Client: The target is a C4-type zinc ribbon domain-containing protein from Verrucomicrobiota.

Target sequence: MKVIQRLYELQELELGGAKDSPEAKLRIESIRKETPEPIMGHYDRLLARGKRAVAMVRHGVCTGCRIKLPSGSYAALIRDDDISMCENCGRYLLLSPEEQPEPIQLPAQQVQPPPPPVEQKPKPTRRTAKRKKQVPKEPASVRSES

Starting binder: SYNKRHVLRMLRRILRAPRPSEREAFRLRPYVYGLLGDTEPVRKAFRDFRMGRISLRTMLRRIIRMFERALQ

Backbone model:
């Protein structure tokens, strides 16, 4: 399953009514562990600002901000080689299922409702809250391994 | 394995190639947003390239400079 599909599933689980079920919590934790931290960081910042982190693209338009994608960006989204992001609003982009060249499975939630405006910041309740004690500069504990 | 130093090294490698790869550069975009933040200069760099206002090399140089400042 592609990273964008996992992010969409994660968004629907975290914004949906079933987020408190044991199955949803396990799936949320699994997706978050599998996803690189920088990708999750941007995702969380979008949600903290009351925005959905994943927007559908329909007819070349980002449904999150309603701005038409440049043709090069839309072409890249159709190729589906890498995770795409809207150049205007920064949301992660998922090509609408009906425009996919292959069928995809999405969560059985309502498709593409805008999230409620959420003014709350992401809560530091997951993981140890104390791990945010690093100074403003990034911790040097990250290692270059590739 | 993606931290600021690693991504900077990858961006520099792409820029130094005889023909920088757009696809390789855009594979790094989510990490650029995650590591530098969702800021207007970051969005504008990618947008200006996609709109044809700047070259891929110019886009890469702008992003690299942002990483260099963040690592000082």
């Amino acid at each position: 399953m592609k990273v964008i599909q996992r992010l969409y599933e994660l968004q629907e689980l975290e914004l949906g009514g079933a987020k408190d079920s044991p199955e949803a919590k396990l799936r949320i934790e699994s997706i978050r562990k599998e996803t690189p931290e920088p990708i999750m960081g941007h995702y969380d910042r979008l949600l903290a600002r009351g925005k959905r982190a994943v927007a559908m693209v329909r007819h070349g338009v980002c449904t999150g901000c309603r701005i038409k994608l440049p043709s090069g960006s839309y072409a890249a989204l159709i190729r589906d080689d890498d995770i795409s992001m809207c150049e205007n609003c920064g949301r992660y982009l998922l090509l609408s299922p009906e425009e996919q060249p292959e069928p995809i499975q999405l969560p059985a939630q309502q498709v593409q409702p805008p999230p409620p405006p959420v003014e709350q910041k992401p809560k530091p309740t997951r993981r140890t809250a104390k791990r945010k004690k690093q100074v403003p500069k990034e911790p040097a504990s990250v290692r270059s391994e590739s | 394995s993606y931290n600021k130093r690693h991504v900077l090294r990858m961006l520099r490698r792409i820029l130094r190639a005889p023909r920088p790869s757009e696809r390789e550069a855009f594979r790094l975009r989510p990490y650029v947003y995650g590591l530098l933040g969702d800021t207007e200069p970051v969005r504008k760099a990618f947008r200006d390239f996609r709109m044809g206002r700047i070259s891929l090399r110019t886009m890469l140089r702008r992003i690299i400079r942002m990483f260099e400042r963040a690592l000082q």

Consultant: All structures and binding outcomes here come from computation, with nothing measured.

Client: What does p.Tyr31Thr do? In the binder's second helix, Tyr31 rests against target Pro36, Pro38 and Ile39.

Consultant: It is expected to hurt badly relative to the starting design, our baseline. The variant has no reliable placement on the target. Threonine is short and branched, so it probably cannot cover this nonpolar patch as the tyrosine ring does.

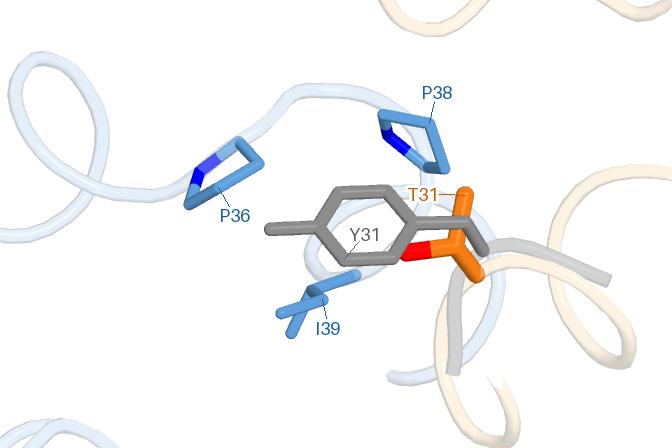
The p.Tyr31Thr site by target Pro36, Pro38 and Ile39, with the old side chain gray, the new one orange and target residues blue. These views use one predicted model apiece and draw its polar contacts as dashes; only those that persist from model to model count as bonds in the text.

Client: What about p.Val42Met, in the binder's third helix? The valine has no consistent contact with the target.

Consultant: Predicted affinity is much higher, and this variant becomes the baseline. Methionine makes no lasting target contact either, so the contacts don't explain the gain. It generally suits a helix better than valine and might improve the binder's own packing, but that is an inference.

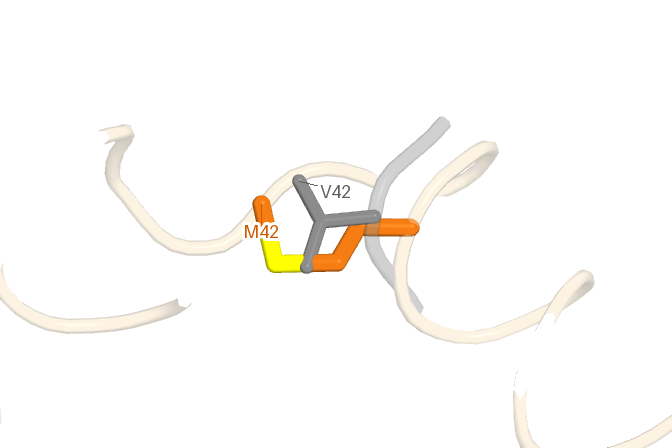
The p.Val42Met site, with no target residue near enough to draw.

Client: With Met42 carried forward, how does p.Arg47Lys fare? This third-helix arginine lies against target Glu87 and hydrogen-bonds to its backbone.

Consultant: The calculation strongly disfavors it. Lysine still touches Glu87 but lacks the hydrogen bond, and the baseline's salt bridge from binder Asp38 to target Arg49 disappears too. Since the positive charge is preserved, arginine's reach and hydrogen-bonding geometry are likely what matter.

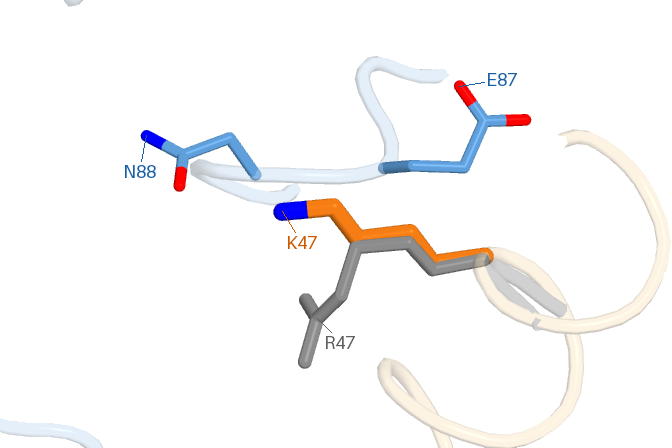
The p.Arg47Lys site by target Glu87 and Asn88, with the old binder overlaid on the new pose.

Client: And p.Arg50His? Further along that helix, Arg50 meets target Pro70, Gly72, Ser73 and Glu87, forming a salt bridge with the glutamate.

Consultant: It is predicted to be tolerated, with about the same result, so the baseline keeps arginine. The binder shifts, and histidine contacts target Gly72, Ser73 and Glu87, hydrogen-bonding to each, backbone to backbone in the case of Gly72. Binder Glu22 pairs with target Arg79, and binder Phe46 settles against Glu87. Meanwhile, binder Arg29, Leu35 and Asp38 respectively lose a hydrogen bond to target Met85, packing with Pro38 and the bridge to Arg49. Gains and losses plausibly cancel.

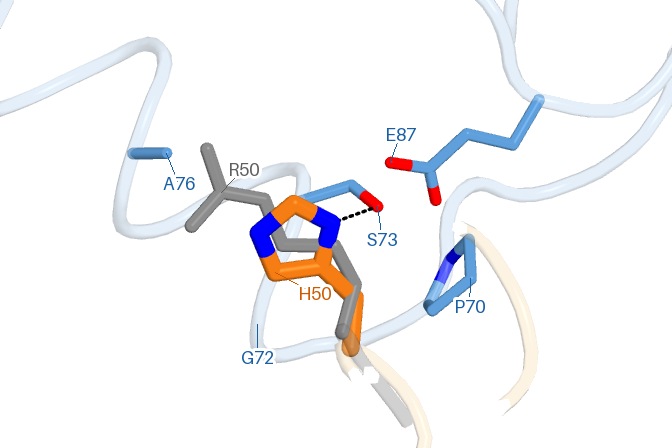
The p.Arg50His site by target Pro70, Gly72, Ser73 and Glu87, with the old binder overlaid on the new pose.

Client: What happens with p.Leu35Tyr? The leucine, in the second helix, touches target Pro38.

Consultant: Predicted affinity is far lower. Tyrosine also reaches Pro38, but the binder moves: its Arg29 loses both packing and hydrogen bonding with target Met85, and its Tyr33 leaves target His42. The larger ring seems to fit only at its neighbors' expense.

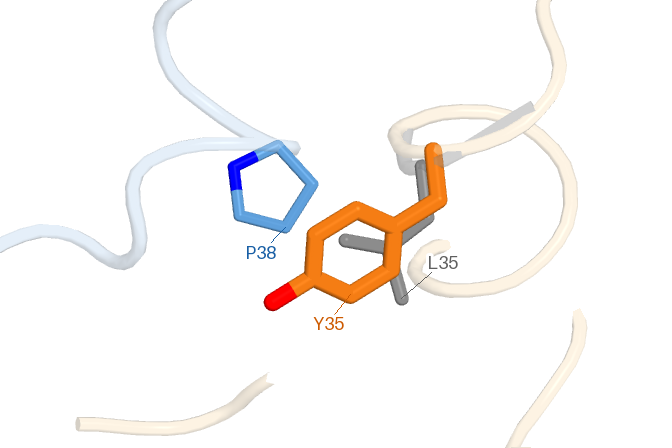
The p.Leu35Tyr site by target Pro38, with the old binder overlaid on the new pose.

Client: How about p.Arg29Ala? This second-helix arginine lies along target Met85, hydrogen-bonds to its backbone and forms a salt bridge with target Glu87.

Consultant: That mutation is predicted to be very damaging. Alanine only grazes Met85 and loses the polar interactions, although binder Phe46 gains packing against Glu87. A methyl group is probably too little to fill this part of the interface.

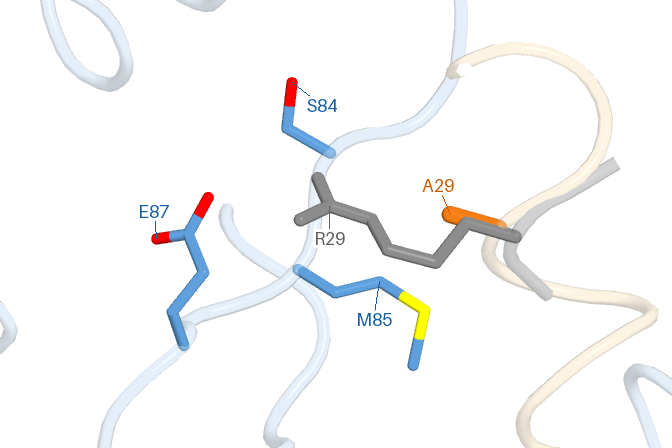
The p.Arg29Ala site by target Ser84, Met85 and Glu87.

Client: And p.Arg29Ile, replacing the same arginine with its links to target Met85 and Glu87?

Consultant: Predicted affinity is essentially unchanged, and the baseline stands. Isoleucine also makes only a glancing contact with Met85, while binder Tyr33 gains contact with target Gly90. The salt bridge therefore looks dispensable. Isoleucine's extra bulk may support nearby side chains, though its own target contacts don't explain why it outperforms alanine.

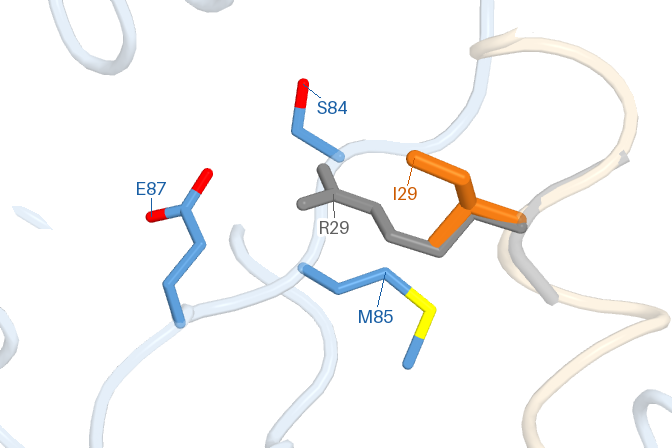
The p.Arg29Ile site by target Ser84, Met85 and Glu87.

Client: What does p.Gly34Gln do? The backbone of this second-helix glycine hydrogen-bonds to target Arg45.

Consultant: It is heavily disfavored by the calculation, which finds no dependable bound arrangement. Having no side chain, glycine may let the helix approach the target closely, leaving no room for glutamine.

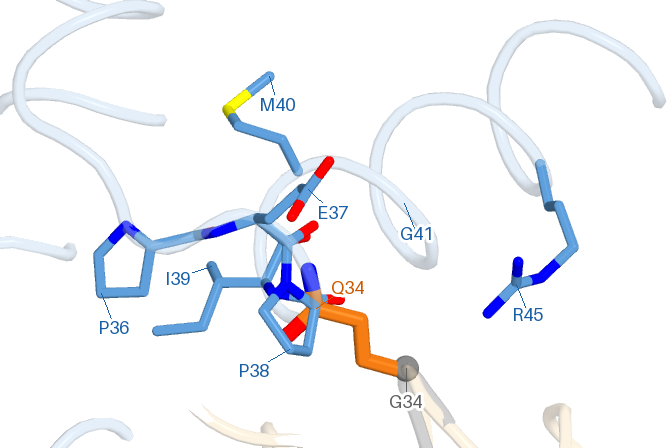
The p.Gly34Gln variant overlaid on the earlier pose, by target Pro38, Ile39, Gly41 and Arg45.

Client: How does p.Arg23Asn fare? In the baseline, this second-helix arginine sits near target Arg79, another positive charge.

Consultant: It is expected to hurt a great deal. Asparagine just brushes target Asp82. Removing a repulsion might seem useful, but the target also has acidic residues here, and Arg23 pairs with target Asp81 in the starting model. A long, positive side chain may suit the region overall.

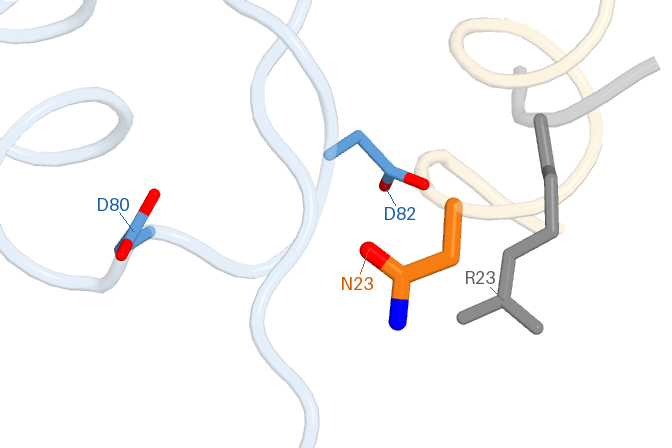
The p.Arg23Asn site by target Asp80 and Asp82.

Client: What about p.Phe46Leu, in the third helix? The phenylalanine makes only marginal contact with target Glu87.

Consultant: Predicted affinity is much lower, and the variant cannot be placed with confidence. So faint a contact doesn't account for that. The ring may help hold the binder's helices in position, in a way the smaller leucine cannot.

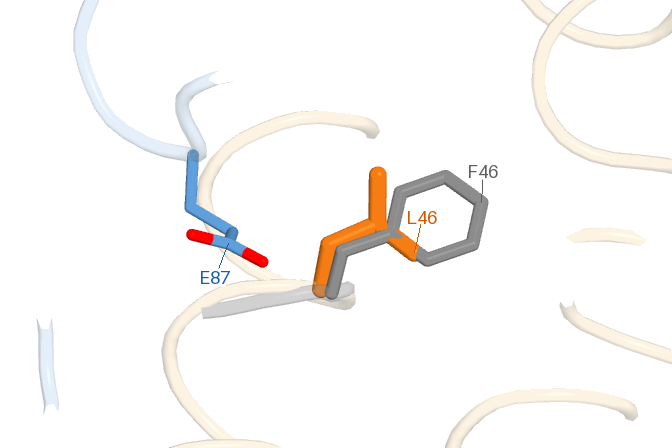
The p.Phe46Leu variant overlaid on the earlier pose, by target Glu87.

Client: And p.Tyr31Trp? In the current baseline, that second-helix tyrosine leans on target Pro36 and Pro38.

Consultant: The mutation is predicted to be severely damaging, and no trustworthy binding mode emerges. Aromatic rings often stack well on proline, yet tryptophan is disfavored here, as threonine is. This suggests a need for something close to tyrosine's size and shape.

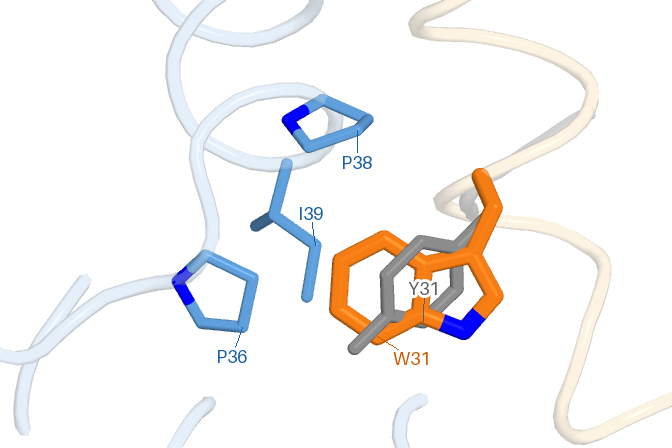
The p.Tyr31Trp variant overlaid on the earlier pose, by target Pro36, Pro38 and Ile39.

Client: What happens with p.Asp38Tyr? This aspartate, in a binder loop, touches target His42 and forms a salt bridge with target Arg49.

Consultant: The calculation disfavors it by a wide margin. Tyrosine contacts target His42, Cys89 and Gly90 and hydrogen-bonds to the Gly90 backbone, but the salt bridge goes and the binder repositions. Binder Tyr33 loses His42, and binder Arg47 loses its hold on target Glu87. The new contacts apparently cost more than they bring.

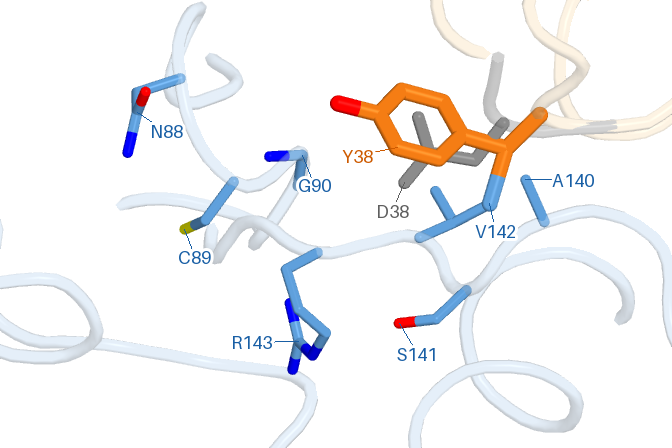
The p.Asp38Tyr site by target residues including Asn88, Cys89 and Gly90.

Client: How about p.Arg29Tyr, at the second-helix arginine that engages target Met85 and Glu87?

Consultant: This is expected to hurt substantially. The variant's position on the target is too uncertain to assign contacts. Since isoleucine is tolerated, lost charge alone is an unlikely cause; a broad, rigid ring may simply not fit.

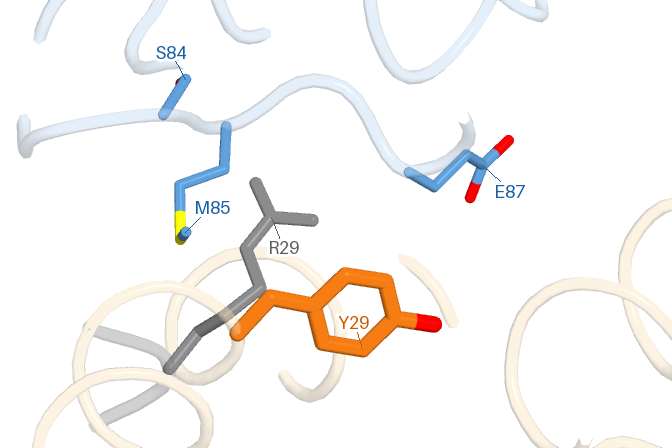
The p.Arg29Tyr site by target Ser84, Met85 and Glu87.

Client: What does p.Arg23Gly do, at the binder arginine near target Arg79?

Consultant: Predicted affinity is lower, though the drop is smaller than with asparagine. Glycine scarcely reaches target Asp82. Both mutations remove a positive charge beside an acidic loop, which could explain their shared direction, but the contacts don't show why glycine costs less.

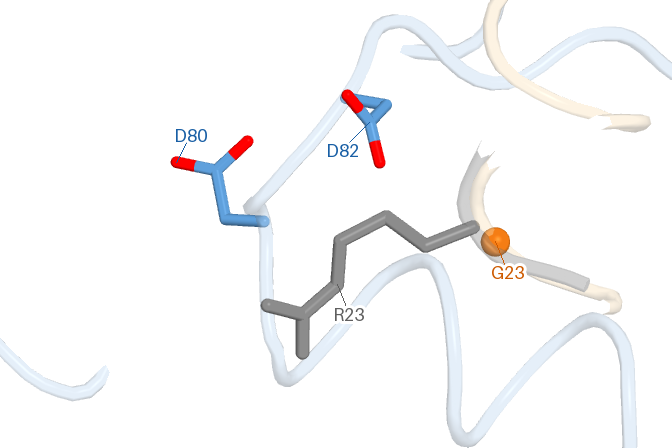
The p.Arg23Gly site by target Asp80 and Asp82.

Client: And p.Arg29Gln? The baseline arginine still has its packing and backbone hydrogen bond with target Met85, plus the bridge to target Glu87.

Consultant: It is predicted to be advantageous, and joins Met42 in a new baseline. Glutamine keeps the Met85 packing without those polar links. Binder Tyr2 gains contact with target Pro38, and binder Arg23 with target Arg79. Binder Asp38 loses its bridge to target Arg49, and binder Arg50 its packing with Glu87. A slim, flexible side chain may cover Met85 better than alanine or isoleucine while avoiding tyrosine's bulk. Its advantage over arginine could come from the adjustments elsewhere.

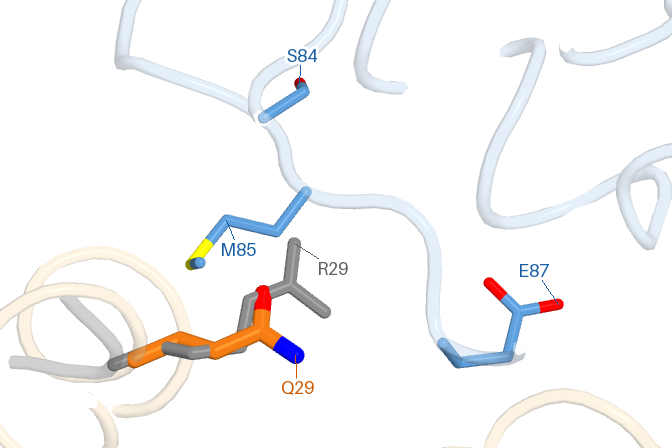
The p.Arg29Gln site by target Ser84, Met85 and Glu87.

Client: From that baseline, how does p.Tyr2His fare? This loop tyrosine near the binder's N-terminus rests on target Pro36 and Pro38.

Consultant: It is strongly disfavored by the calculation. Histidine holds no persistent target contact, and binder Arg23 stops packing against target Arg79. The smaller, more polar ring is probably a poorer partner for the prolines.

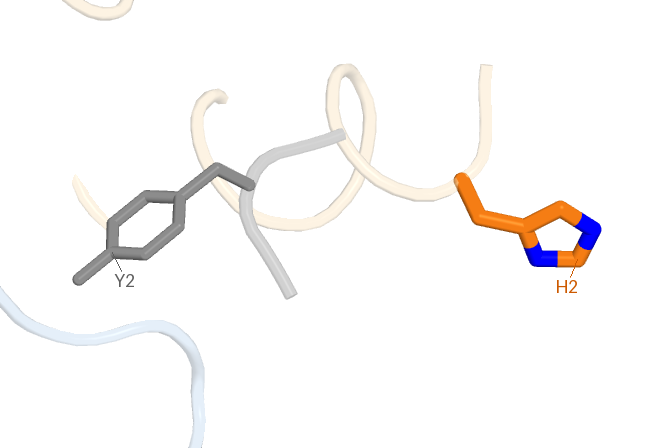
The p.Tyr2His site, with the old binder overlaid on the new pose and no target residue near enough to draw.

Client: What about p.Met51Phe? This third-helix methionine sits against target Pro70.

Consultant: Predicted affinity is far lower. Phenylalanine still meets Pro70, but binder Arg23 no longer lies against target Arg79. The local contacts don't explain so large a loss; perhaps flexible methionine adapts to this surface better than a rigid ring.

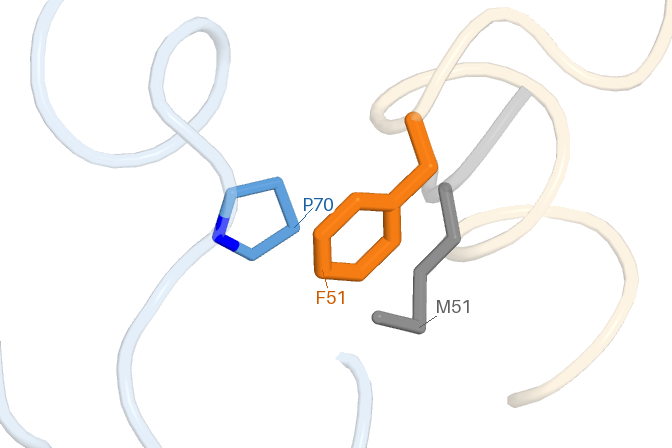
The p.Met51Phe site by target Pro70.

Client: Which design comes out best overall?

Consultant: The one carrying p.Val42Met and p.Arg29Gln. Its predicted affinity is much higher than the starting binder's, and its interface is modelled with confidence.

Final binder: SYNKRHVLRMLRRILRAPRPSEREAFRLQPYVYGLLGDTEPMRKAFRDFRMGRISLRTMLRRIIRMFERALQ

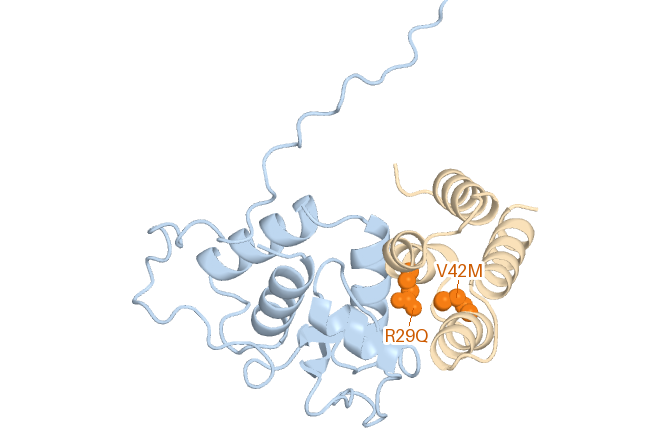
The final complex, with the target pale blue, the binder pale orange and the side chains changed by p.Arg29Gln and p.Val42Met as orange spheres.

Client: What does this target want from a binder?

Consultant: The predictions favor a closely fitted, largely nonpolar center. Binder Tyr2, Tyr31 and Leu35 cover the patch around target Pro38, binder Pro30 meets target Ile39, Ile83 and Met85, and binder Tyr33 spans target His42, Met85 and Gly90. Glycine is preferred at binder position 34, beside target Arg45, and glutamine at 29, against Met85.

Around that center, the favored design uses long side chains. Binder Arg23 and Arg27 pair with target Asp81 and Asp82, while binder Arg43 and Arg47 hydrogen-bond to the backbones of target Asn88 and Glu87. Binder Arg50 and Met51 cover target Pro70, with histidine tolerated at 50. The roles of binder positions 27, 30, 33 and 43 rest on modelled contacts alone.

The calculation also favors the binder's Asp38 near target His42, along with its Met42 and Phe46, which may support the fold. It argues against larger or more rigid rings at binder positions 29, 31, 35, 38 and 51, against trimming 23 or 31, against alanine at 29, and against even conservative-looking swaps such as histidine at 2, leucine at 46 or lysine at 47.